Client: My target is a tetratricopeptide repeat protein from Streptosporangiales, possibly just one domain: LSLSNLGVTYSELGRPDQALPVTEEALQIYRELAEAYPDRYRLDLALSLSELGNRYSELGRPGEARQVRDEAQSLLLTSASPSE

My starting design is a 94-residue minibinder: SRERENIRELFATARRYEREYERAARELRRDDDAIIRALASSYFRRMSFLLDFISNLLRSRRSSSSSTLRLFRRELERLSREFDELRRERRRRR

This is the structural model for those sequences.
């Protein structure tokens, strides 16, 4: 159970303005963890960014939603794979 | 390549989990308890995110590290356990 779940809970209760700061706090925690242990926490960071994007979309801020969703995608990609 | 085969296997796993839990997620998202609704929504959104990302890896022929793919598999398995726990919690409450 995490701050990300609390943010989703606020959103499902129809309080997206209250969900945003909780989602941002969870994101900051995962940024710190991913800096220390990137292989372990990279997915959690990307999921937190995806949830932040959902919060921005709910608040009518689509440019910000796109930026954080793009960041989530980029975190999970590596350099080009060897040719198949 | 072995990497592409691993991605295809993971996609099949993610698609299986999303299909398996899709009905349960819809039912739980209509539950009387707002906490149950929120958790079901969160868990299914995470499954859907993983499935969508893995699908895009296959479509775009882009790659991810083997350590990242292991994290995806671990997360899918965790979400499956969380869904099953949520379904048990709902049954106990009834």
């Amino acid at each position: 159970l995490s701050l990300s779940n609390l943010g989703v809970t606020y959103s499902e209760l129809g309080r997206p303005d209250q969900a945003l700061p909780v989602t941002e706090e969870a994101l900051q925690i995962y940024r710190e963890l991913a800096e220390a242990y990137p292989d372990r926490y990279r997915l959690d960071l990307a999921l937190s960014l995806s949830e932040l994007g959902n919060r921005y979309s709910e608040l009518g801020r689509p440019g910000e939603a796109r930026q954080v969703r793009d960041e989530a995608q980029s975190l999970l990609l590596t350099s080009a794979s060897p040719s198949e | 390549s072995r990497e592409r085969e691993n991605i295809r296997e993971l996609f099949a796993t993610a698609r299986r989990y999303e299909r398996e839990y899709e009905r349960a997620a819809r039912e739980l998202r209509r539950d009387d308890d707002a906490i149950i609704r929120a958790l079901a929504s969160s868990y299914f959104r995470r499954m859907s995110f993983l499935l969508d990302f893995i699908s895009n890896l296959l479509r775009s022929r882009r790659s991810s590290s083997s350590s990242t793919l292991r994290l995806f598999r671990r997360e899918l398995e965790r979400l499956s356990r969380e869904f099953d726990e949520l379904r048990r919690e709902r049954r106990r409450r009834r």

Where do they meet?

Consultant: The binder's second and third helices and their connecting loop lie against a mostly helical surface. The target offers a hydrophobic patch at L43, L47, L76 and L77, and a mixed one around V8, T9 and E12. All structures and effects here come from computed predictions of the interface, not from measurement. Each variant is built on, and compared with, the best design so far, the incumbent.

Client: Explain what A34I does to binding.

Consultant: It enhances predicted binding and is carried forward. In the binder's second helix, A34 only grazes target L13, whereas isoleucine rests against T9, E12 and L13, probably covering surface that alanine cannot reach. Elsewhere, binder R29 gains a salt bridge to target E12, while binder L50 loses touch with target L43.

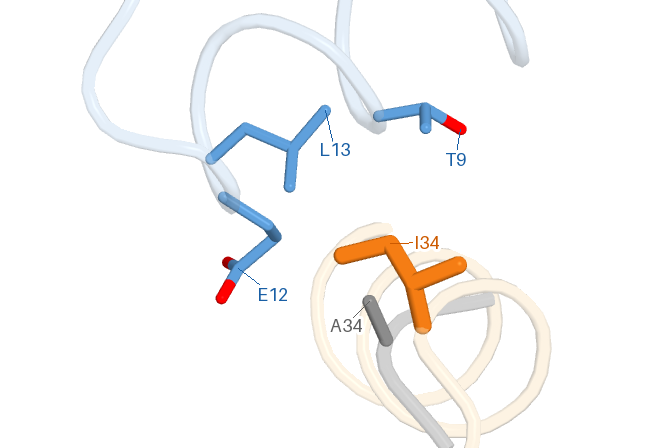
A34I beside target T9, E12 and L13, with the old side chain gray, the new one orange and target residues blue. Here and below, any dashes link polar atoms that lie close in one sampled model; the text counts only contacts that most of the models share.

Client: Suppose R45N is introduced. What happens?

Consultant: Binding is expected to improve, making this the incumbent. The second-helix arginine forms salt bridges with target E51 and E58 but sits near the positive R55. Asparagine just brushes E51 and N54. Relief from that repulsion may outweigh the lost bridges.

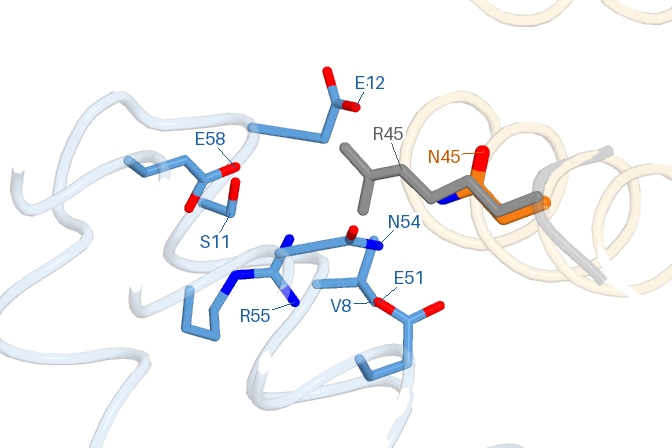
R45N among target E51, N54, R55 and E58.

Client: How does S41T with L71S rank against the incumbent?

Consultant: Above it in predicted binding, so both substitutions stay. In the second helix, threonine keeps serine's hydrogen bond to target E12 and, with its extra methyl group, nestles against V8 and E12. In the third, S71 touches target L43 as leucine does. The added packing may help, but neither substitution can be credited alone.

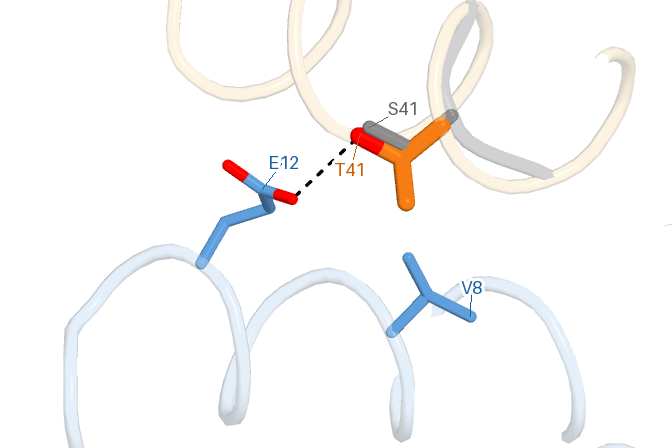
S41T beside target V8 and E12.

Client: Does R46H with F72Y tend to improve or spoil binding?

Consultant: It tends to spoil it in the predictions, so the incumbent stands. At second-helix position 46, histidine trades a salt bridge with target D44 for a hydrogen bond to E51. At third-helix position 72, tyrosine keeps target L43 but loses L76, and binder S64 and T68 lose their links to L76 too. That loosening could explain the decline, as could the missing bridge.

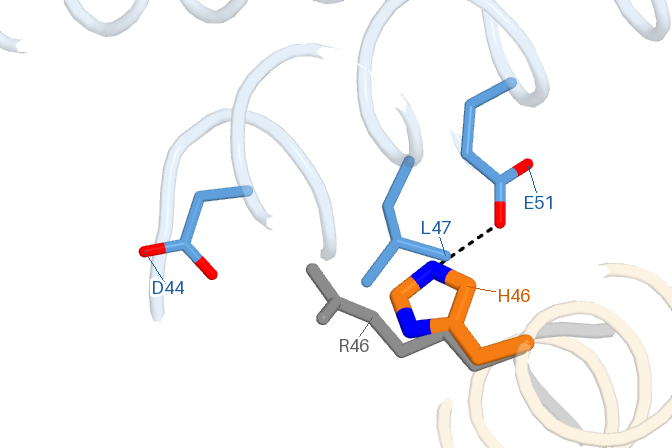
R46H with target D44, L47 and E51.

Client: What do E22R and R61G do together?

Consultant: They enhance modelled binding, and both are kept. Position 22 in the first helix and 61 in the loop make no lasting target contact before or after, so the contacts do not explain the gain.

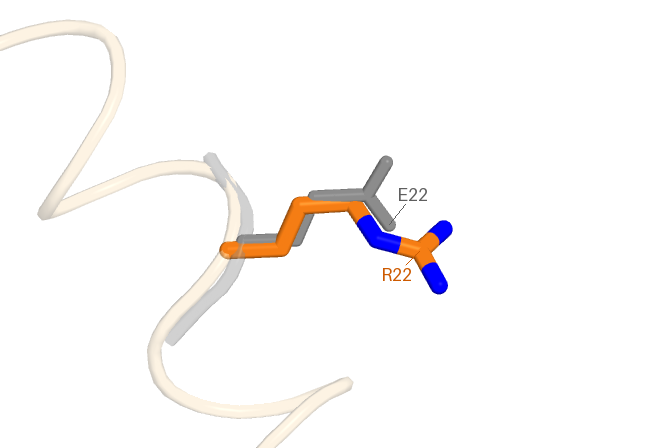
E22R, with no target residue near enough to draw.

Client: Suppose L50S and E75V go in together.

Consultant: Predicted binding weakens greatly, and the pair is dropped. Second-helix L50 leans on target L43 in the incumbent, and serine gives that up. Third-helix position 75 touches L43 as either glutamate or valine. Binder R46 also loses its bridge to target D44. Lost hydrophobic cover is a plausible cause, though the substitutions are not separated.

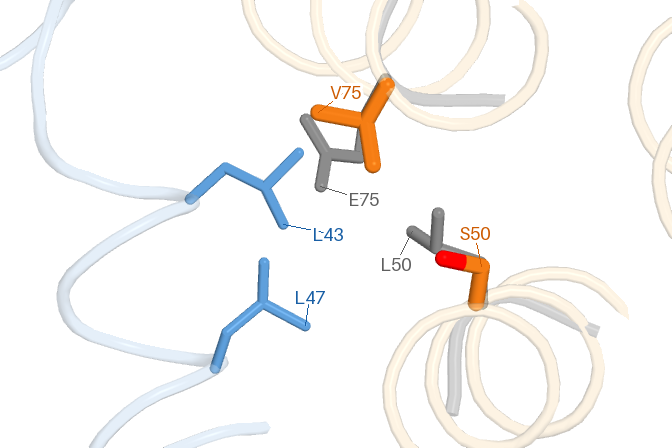
E75V and L50S near target L43 and L47.

Client: Where does I34L with F72I rank?

Consultant: About level in predicted binding, so the incumbent stays. L34 retains target T9 and L13 but not E12, and I72 retains L43 but not L76. Binder F49 and D52 gain contacts with target Q73, perhaps offsetting these and other losses.

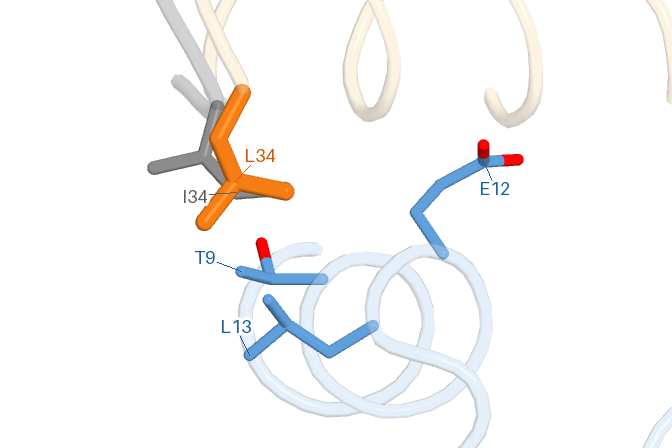
I34L beside target T9, E12 and L13.

Client: Tell me whether S64A improves or spoils binding.

Consultant: It is predicted to spoil it, so serine stays. This loop residue hydrogen-bonds to the backbone of target L76. Alanine has no hydroxyl and merely skims L76 and T78, which suggests the bond is useful in this particular design.

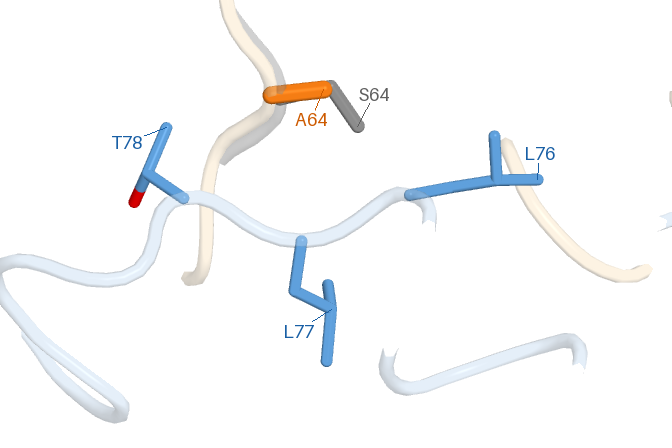
S64A near target L76, L77 and T78.

Client: Explain the effect of T68L.

Consultant: It severely impairs computed binding and is discarded. Both side chains at this third-helix position meet target L76, but with leucine, binder L50 and S71 lose contact with target L43. The longer side chain may fit poorly and displace its neighbours.

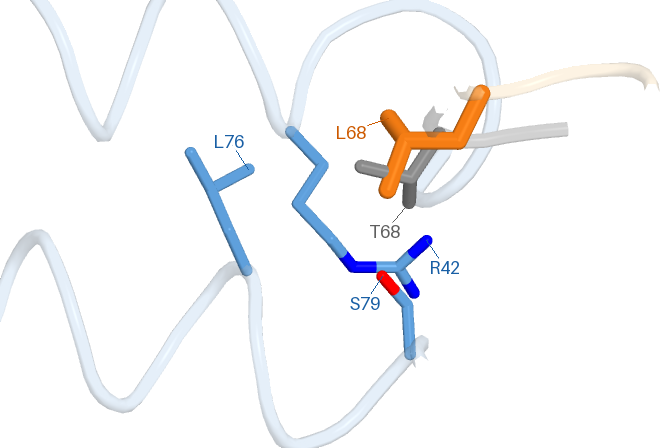
T68L with target R42, L76 and S79.

Client: What would happen with F53T and S71N?

Consultant: Binding is expected to weaken, so neither is kept. Second-helix F53 spans target Q73, L76 and L77, while threonine reaches only L76. N71 exchanges contact with target L43 for a hydrogen bond to the D39 backbone. Both withdraw from the leucine patch, which new contacts elsewhere apparently cannot make up for.

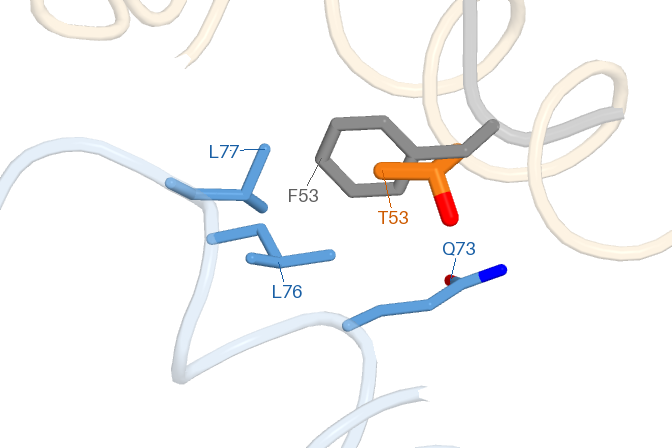
F53T beside target Q73, L76 and L77.

Client: How should L39N with T68V be ranked?

Consultant: Above the incumbent in predicted binding, and it takes over. Second-helix position 39 hardly reaches target N5 either way, and V68 keeps threonine's contact with L76. Binder N45, F49 and D52 gain contacts with target E51, A46 and Q73 respectively, while F72 leaves L43 and L76. Valine, nonpolar yet threonine-sized, may fit where leucine does not, but L39N could also contribute.

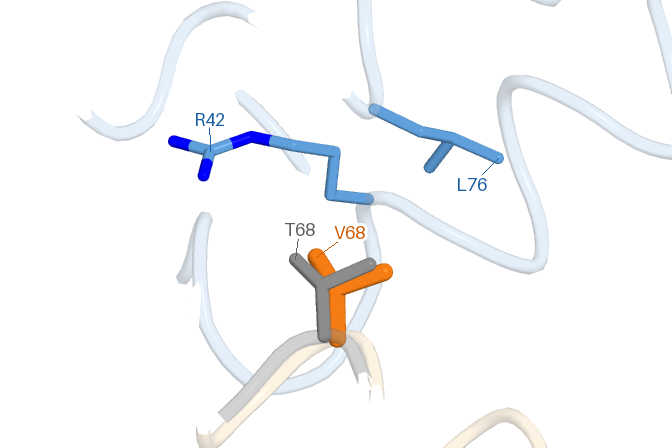
T68V with target R42 and L76.

Client: Does S64A improve or spoil binding in this incumbent?

Consultant: It seems to do neither in the predictions, and serine remains. The hydrogen bond to the target L76 backbone again disappears, this time without evident cost. Its value apparently depends on the rest of the binder.

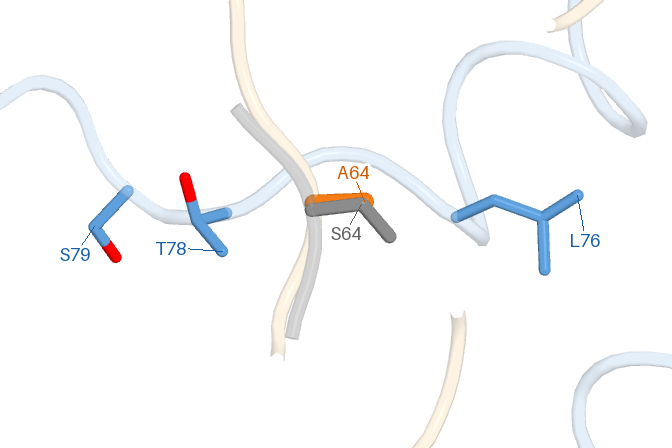
S64A near target L76, T78 and S79.

Client: What does S42L do?

Consultant: It leaves predicted binding about unchanged and is not adopted. Second-helix S42 hydrogen-bonds to target N5 and touches V8, while leucine lies against N5, V8 and E51. Wider packing may balance the lost bond.

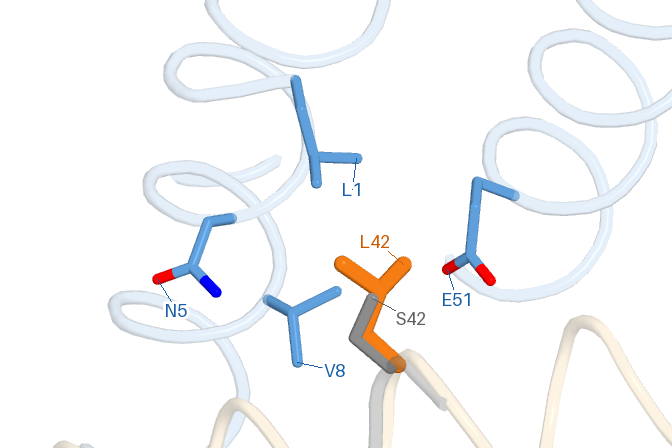
S42L among target N5, V8 and E51.

Client: Suppose R46Y and S67E are introduced.

Consultant: Modelled binding weakens, so the incumbent holds. Tyrosine keeps arginine's contact with target L47 and adds E51. In the third helix, S67 hydrogen-bonds to target D39, whereas glutamate puts a negative charge beside that aspartate. Repulsion is a reasonable suspect, although tyrosine may share the blame.

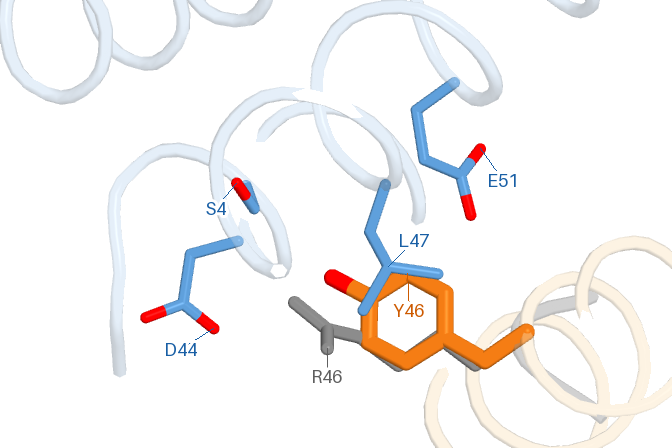
R46Y with target D44, L47 and E51.

Client: How does S63N rank?

Consultant: Roughly level in computed binding, so it is left out. The loop serine grazes target L76 and L77. With asparagine, a hydrogen bond forms between the binder's backbone and that of T78, bringing no clear advantage.

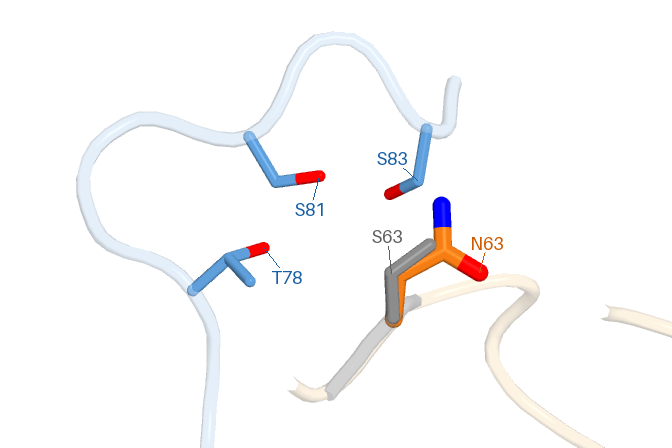
S63N near target T78, S81 and S83.

Client: Does E3K tend to help or hurt?

Consultant: Neither, by prediction, and it is not kept. The charge reverses at a first-helix position where neither side chain steadily engages the target.

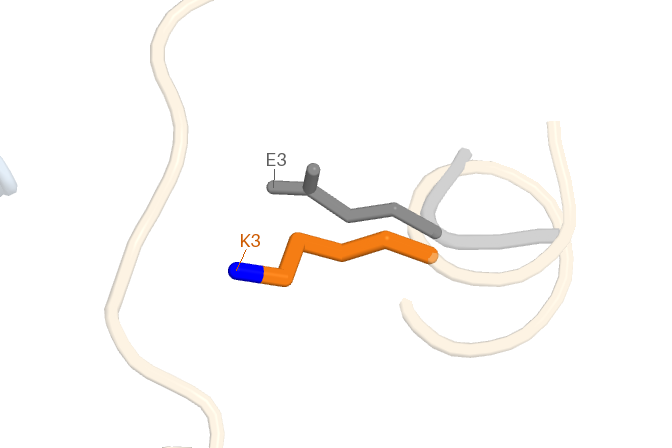
E3K, with no target residue close enough to show.

Client: Explain what E20R does.

Consultant: Predicted binding is essentially unchanged, as is the incumbent. Neither side chain at this first-helix position holds a target contact. Binder R37 replaces R29 as the salt-bridge partner of target E12, possibly an even exchange.

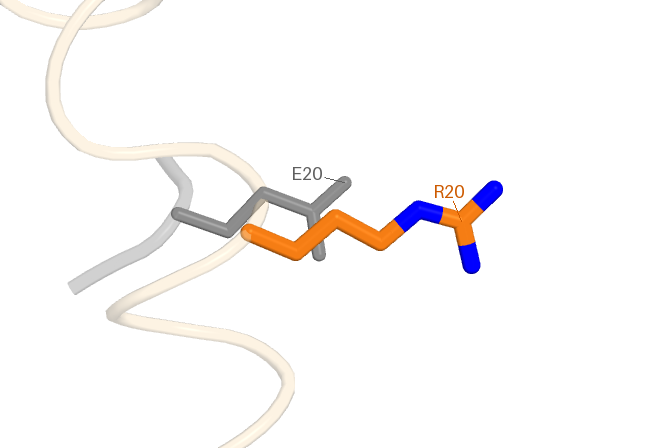
E20R, with no target residue in drawing range.

Client: What would happen with S80A?

Consultant: Little change in binding is expected, so serine stays. This third-helix position has no persistent target contact as either residue.

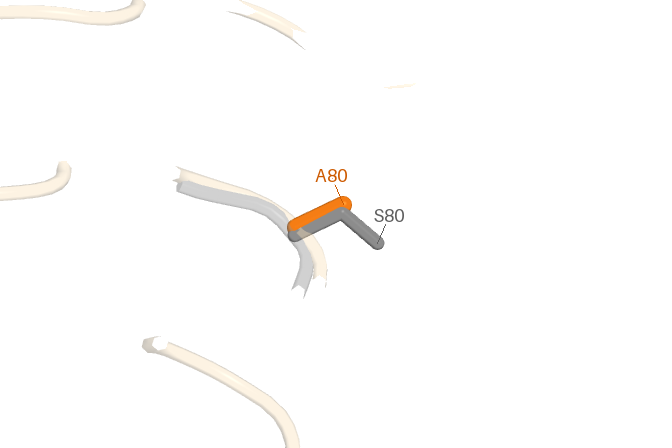
S80A, with no target residue nearby to draw.

Client: Which design is best overall?

Consultant: The one carrying E22R, A34I, L39N, S41T, R45N, R61G, T68V and L71S. Its predicted binding is far better than the start's, and its interface is modelled with confidence. Its sequence is: SRERENIRELFATARRYEREYRRAARELRRDDDIIIRANATSYFNRMSFLLDFISNLLRSGRSSSSSVLRSFRRELERLSREFDELRRERRRRR

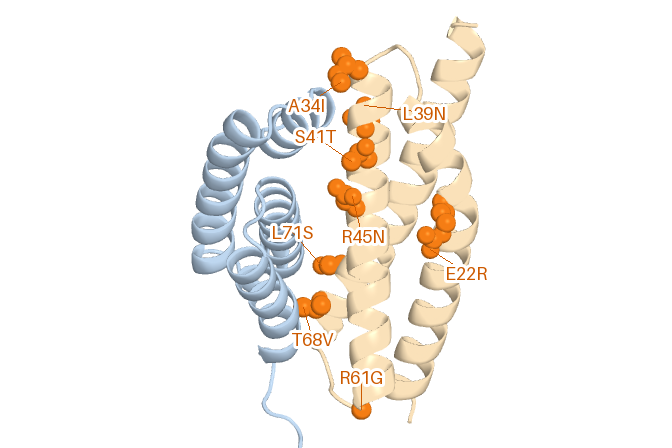
The whole final complex, with the target pale blue, the binder pale orange and side chains that differ from the start as orange spheres.

Client: What does this target want from a binder?

Consultant: The predictions favor hydrophobic cover of target L43, L47 and L76, supplied by binder F49, L50 and F53 with a compact V68. Near target V8, T9, E12 and L13, they favor a branched hydrophobic residue at binder position 34, accompanied by A38, a hydrogen-bonding T41 and an arginine paired with E12. At position 45, close to target R55, neutral asparagine is preferred to arginine. Binder S42, D52, S64 and S67 add hydrogen bonds, though those from S42 and S64 appear individually dispensable in the final design.

The predictions argue against leucine at binder position 68. Less certainly, because these substitutions come in pairs, they also disfavor small polar residues at 50 or 53, histidine or tyrosine at 46, and a negative charge at 67 beside target D39.